User: The target is diaminopimelate epimerase from Jeotgalibacillus, possibly one domain of it: MFEDFRFYFDIHQVVATETDAYTVYVKTRILDHEKKEYFEGIVRVDLNPVGIFPKPADIAKSVAPNDLRRKLGMEIKRYIKPQRRFLYELA
The starting nanobody, numbered sequentially, is: QVQLQESGGGLVQAGGSLRLSCKASGITSSFAPITWYRQAPGKERELVALIYGSGFSLTVDSVKGRFTISRDNVQNTVYLEMNNLKPEDTAVYYCNALDWYRGVDYWGQGTQVTVSS

Advisor: All structures and changes in binding here are predictions, not measurements.

User: How does changing the binder's phenylalanine 56 to serine affect the favourability of binding?

Advisor: It is predicted to go down. In CDR2, Phe56 lies against the target strand from Ile11 to Val14. Serine offers only a hydrogen bond to the His12 backbone, probably too little to replace that packing.

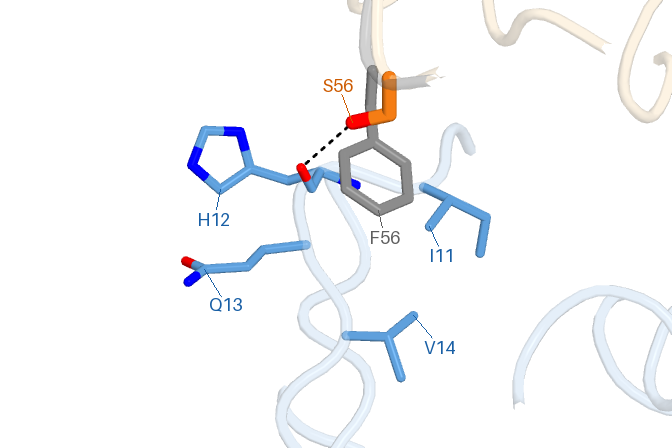
Phenylalanine 56 to serine beside target Ile11 to Val14, with the old side chain gray, the new one orange and the target blue. In every panel, a dashed line is a polar contact in that particular model; a bond that most other predictions lack is treated as absent in the text.

User: Does tyrosine 52 to asparagine improve the fit?

Advisor: No, predicted binding worsens sharply. This CDR2 tyrosine touches target Ile11 and hydrogen-bonds to Gln83, linking strand and helix. Asparagine may be too short to span them, though the variant has no reliable pose to show this.

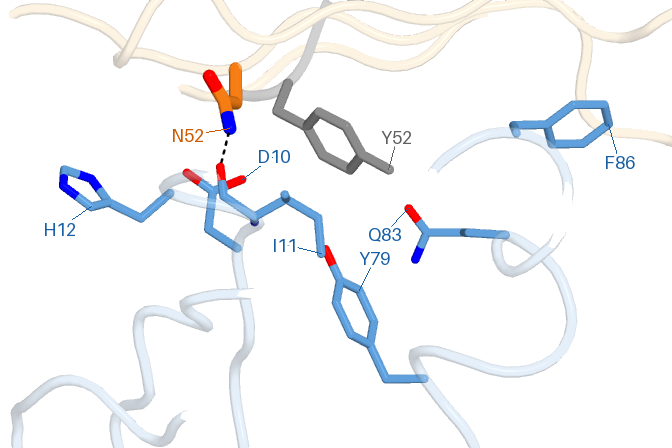
Tyrosine 52 to asparagine, near target Ile11 and Gln83.

User: Would isoleucine 34 to methionine with tyrosine 52 to glutamine improve on the template?

Advisor: Yes, a predicted improvement, so this becomes the template. Gln52 keeps both target partners, Ile11 and Gln83, suggesting that reach matters more than a ring. Residue 34, in CDR1, has no consistent target contact either way, but nearby Pro33 and Thr35 gain packing on target Gln83 and Phe86, respectively. Neither replacement can be credited alone.

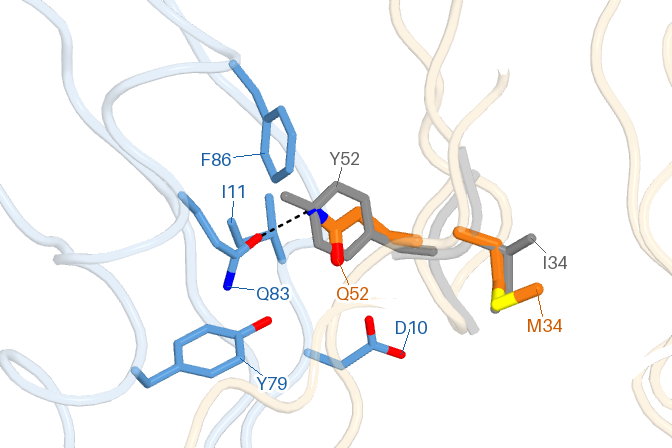
Tyrosine 52 to glutamine and isoleucine 34 to methionine, with target Ile11, Gln83 and Phe86.

User: Does binding get better or worse with phenylalanine 56 to isoleucine?

Advisor: Much worse, most likely. Isoleucine gives up the target strand and meets Leu90 instead, while binder Thr35, Leu47 and Leu50 lose contacts with the helix. Hydrophobicity alone seems insufficient here.

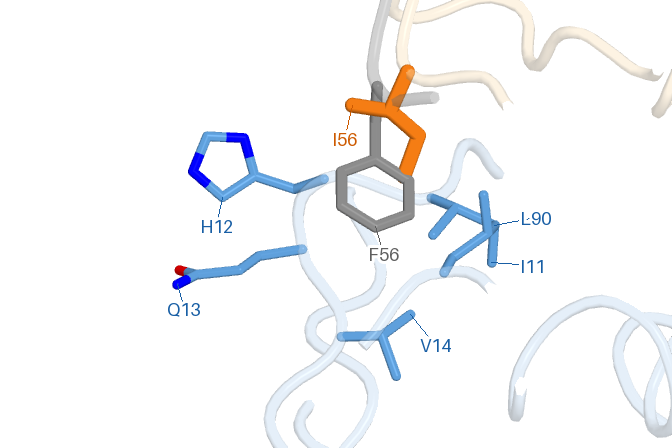
Phenylalanine 56 to isoleucine, with target Ile11 to Val14 and Leu90.

User: Should I expect tyrosine 101 to arginine to boost binding?

Advisor: Yes, a boost is predicted, and the template takes it on. In CDR3, Tyr101 rests on target Arg78 and hydrogen-bonds to it through its own backbone. Arginine keeps that bond, adding a salt bridge to Glu75 and a hydrogen bond to the Phe7 backbone. These gains plausibly outweigh repulsion from Arg78.

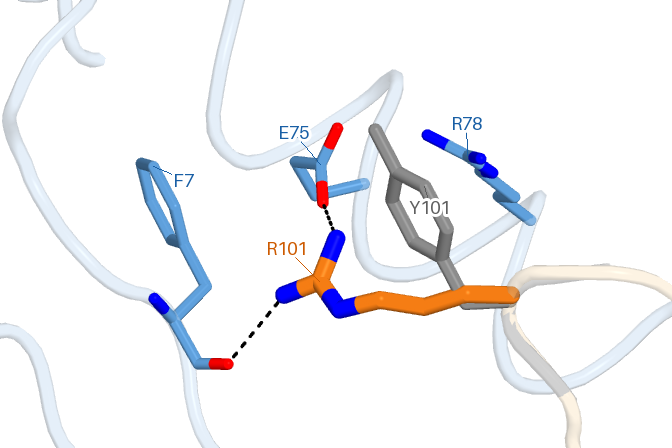
Tyrosine 101 to arginine, with target Phe7, Glu75 and Arg78.

User: What does glutamine 52 to aspartate do to the favourability of binding?

Advisor: It drops steeply in the prediction, with no dependable pose. Like asparagine, aspartate may be too short for target Ile11 and Gln83, and it also brings negative charge near Asp10.

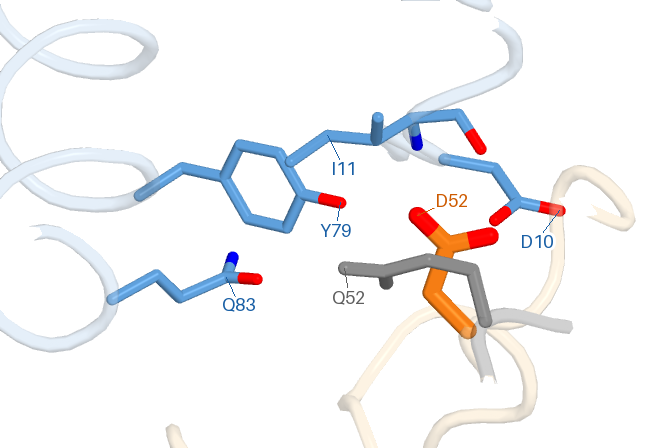
Glutamine 52 to aspartate, overlaid on the template's pose near target Asp10, Ile11 and Gln83.

User: Does serine 54 to histidine improve complementarity?

Advisor: No, modelled binding is far worse. Ser54, in CDR2, hydrogen-bonds through its backbone to target Asp10, bonds to the Ile11 backbone and touches His12. A ring may crowd this close approach, but the variant's placement is uncertain.

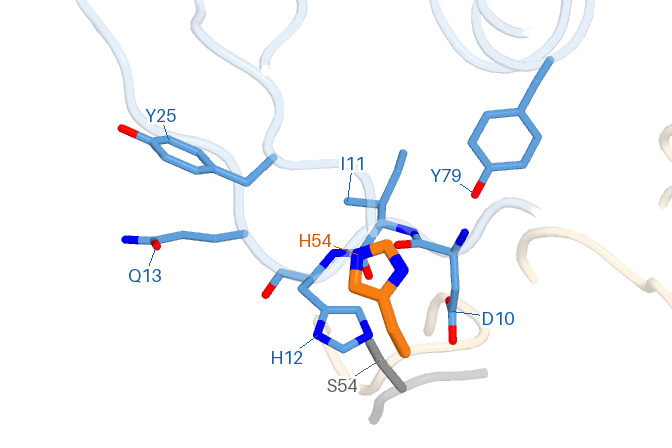
Serine 54 to histidine, overlaid on the template's pose near target Asp10, Ile11 and His12.

User: Would swapping the template for the phenylalanine 31 to aspartate variant help?

Advisor: Yes, an improvement is predicted, making this the new template. Phe31, in CDR1, has no steady target contact, and aspartate only grazes Tyr8, Phe9 and Asp10. Binder Gln52 gains a hydrogen bond to target Tyr79 and Leu98 meets Gln83, while Ser29, Ala32 and Pro33 each lose a contact. The benefit may be indirect; the contacts don't clearly explain it.

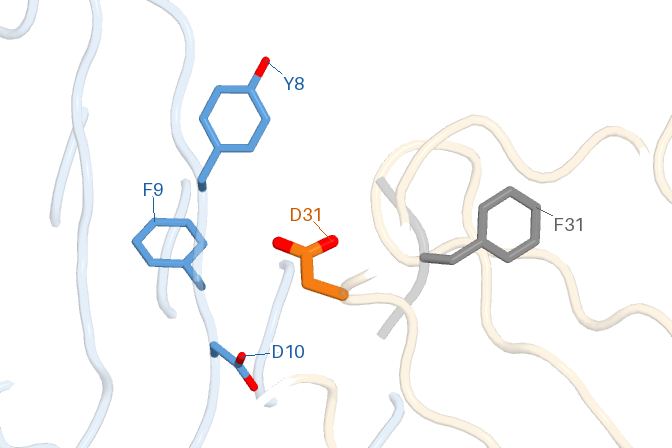
Phenylalanine 31 to aspartate near target Tyr8, Phe9 and Asp10, with the old binder overlaid on the new pose.

User: Is binding better or worse with aspartate 31 to proline?

Advisor: Far worse, by prediction, and no trustworthy pose emerges. Aspartate's light touch on the target hardly accounts for that, so proline may be distorting the loop's backbone.

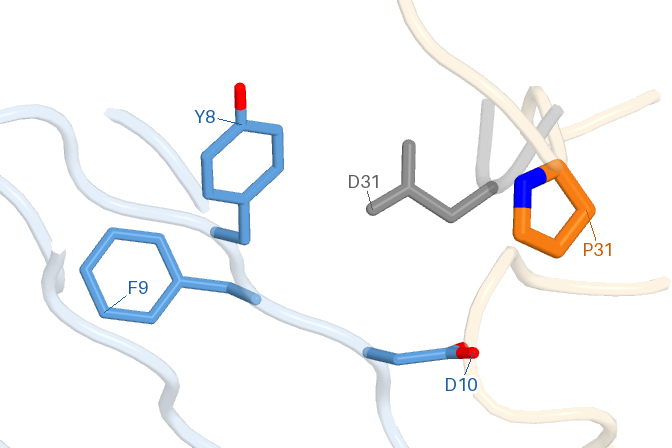
Aspartate 31 to proline, overlaid on the template's pose near target Tyr8, Phe9 and Asp10.

User: Should I expect a boost from proline 33 to histidine?

Advisor: No, expect a large decline. Pro33, in CDR1, sits against target Gln83. The variant cannot be placed reliably, but histidine may be too bulky or lose the loop shape that proline sets.

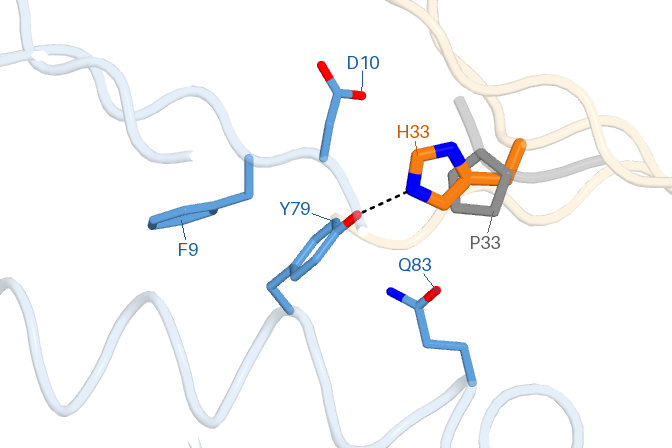
Proline 33 to histidine, near target Tyr79 and Gln83.

User: How is binding affected by serine 54 to aspartate together with aspartate 105 to proline?

Advisor: Its predicted favourability falls a long way, leaving no credible pose. Aspartate at 54 would put negative charge beside target Asp10, while proline cannot keep the salt bridge from CDR3's Asp105 to target Arg85. Either or both could be responsible.

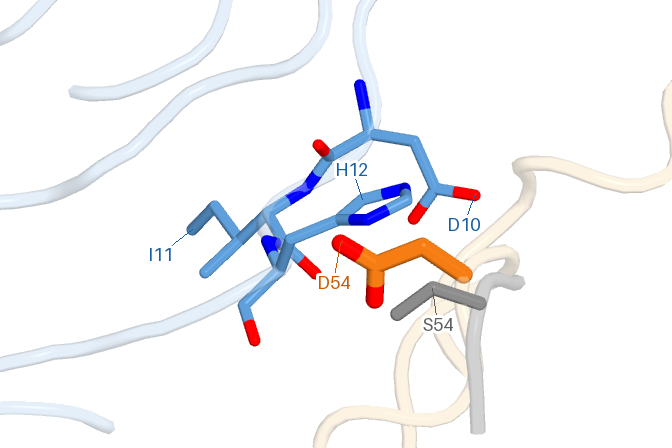
Serine 54 to aspartate, overlaid on the template's pose near target Asp10, Ile11 and His12.

User: Does tryptophan 100 to asparagine improve the fit?

Advisor: No, computed binding worsens greatly. Trp100, in CDR3, packs against target Phe9, Arg78 and Tyr79. Asparagine retains only Tyr79, and binder Gln52 loses its bond to that residue. This patch appears to need a broad ring.

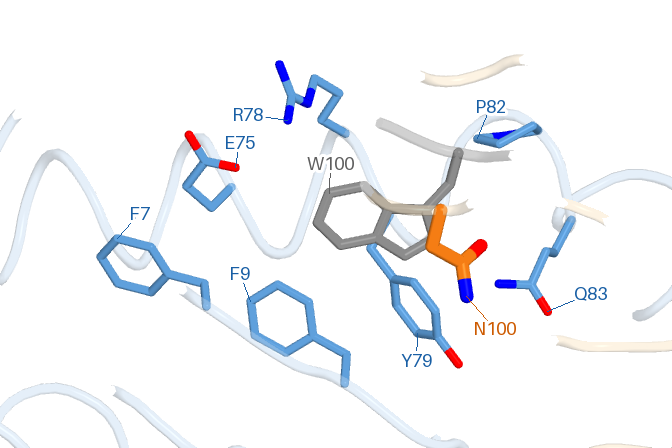
Tryptophan 100 to asparagine, with target Phe9, Arg78 and Tyr79.

User: Would phenylalanine 56 to tryptophan improve on the template?

Advisor: No, a major predicted setback. Tryptophan keeps target Ile11, His12 and Val14 but trades Gln13 for Leu87, a modest shift for so large a loss. Since serine and isoleucine also fall short, phenylalanine's particular shape seems to matter.

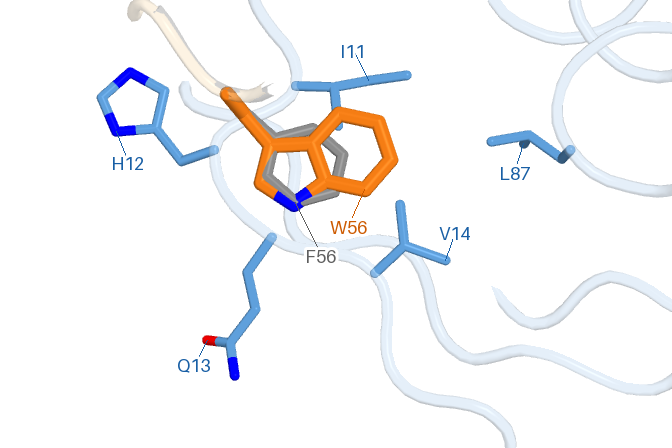
Phenylalanine 56 to tryptophan, with target Ile11 to Val14 and Leu87.

User: Is binding better or worse with aspartate 31 to phenylalanine plus leucine 98 to isoleucine?

Advisor: Much worse, most likely. The restored Phe31 again has no steady contact. In CDR3, Ile98 keeps target Pro82 but exchanges Gln83 for Phe86. The pose shifts, and binder Thr35 and Leu58 lose their contacts with target Phe86 and Ala91, respectively. Phe31 has already fared worse than aspartate, so isoleucine's share is unclear.

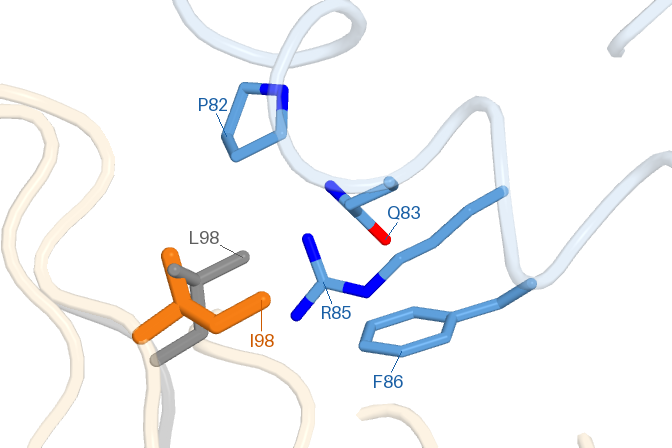
Leucine 98 to isoleucine, with target Pro82, Gln83 and Phe86.

User: Should I expect proline 33 to arginine to boost binding?

Advisor: No, expect a steep decline, with no reliable pose. As with histidine, a larger side chain replaces proline against target Gln83, suggesting tight space or a need for rigidity.

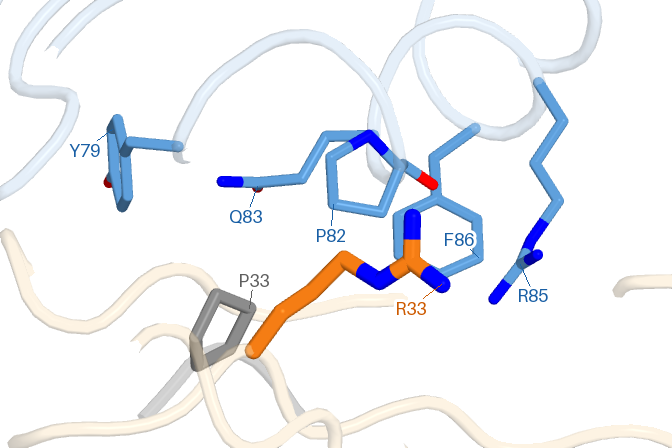
Proline 33 to arginine, overlaid on the template's pose near target Pro82, Gln83 and Phe86.

User: How does aspartate 105 to glutamate affect the favourability of binding?

Advisor: It is predicted to be essentially unaffected, so the template keeps aspartate. Both form a salt bridge with target Arg85, which apparently tolerates either length.

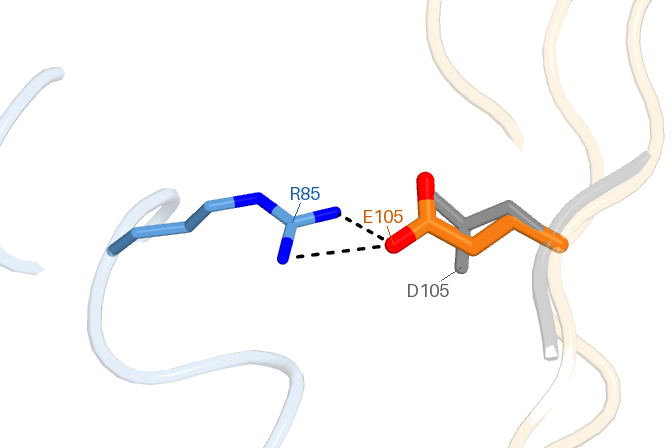
Aspartate 105 to glutamate, with target Arg85.

User: Which design is best overall, and what does this target want?

Advisor: The template carrying Asp31, Met34, Gln52 and Arg101 has a confidently modelled interface and is predicted to bind far better than the start: QVQLQESGGGLVQAGGSLRLSCKASGITSSDAPMTWYRQAPGKERELVALIQGSGFSLTVDSVKGRFTISRDNVQNTVYLEMNNLKPEDTAVYYCNALDWRRGVDYWGQGTQVTVSS

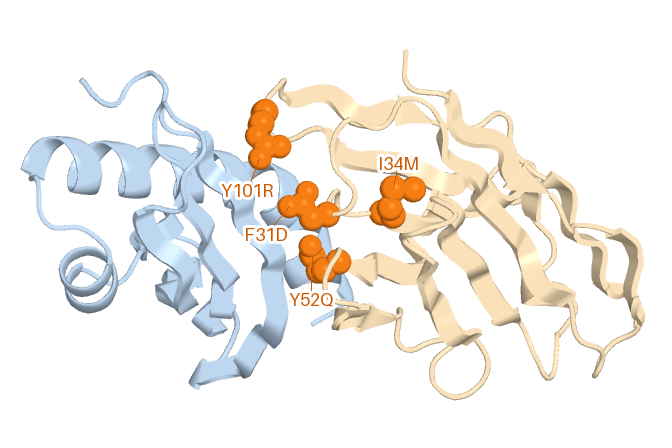
The final complex, with the target pale blue, the binder pale orange and side chains that differ from the start as orange spheres.

The predictions favor a binder that grips strand and helix together. Along the target's Asp10 to Val14, they favor a small serine at binder position 54 and phenylalanine at 56. Position 52 suits a long, neutral hydrogen-bonding residue, and 100 a broad aromatic against target Phe9, Arg78 and Tyr79. Binder Pro33 and Leu98 meet target Gln83, while Leu47, Leu50, Leu58 and Val60 cover the hydrophobic surface around Phe86 and Leu90.

Among charges, they favor aspartate at 31, either acid at 105 facing target Arg85, and arginine at 101. That arginine keeps its hydrogen bonds to target Phe7 and Arg78 in the final model, though not its Glu75 salt bridge.

They disfavor short side chains at 52 and 100, bulk at 33 and 54, proline at 31, and every tested alternative to phenylalanine at 56.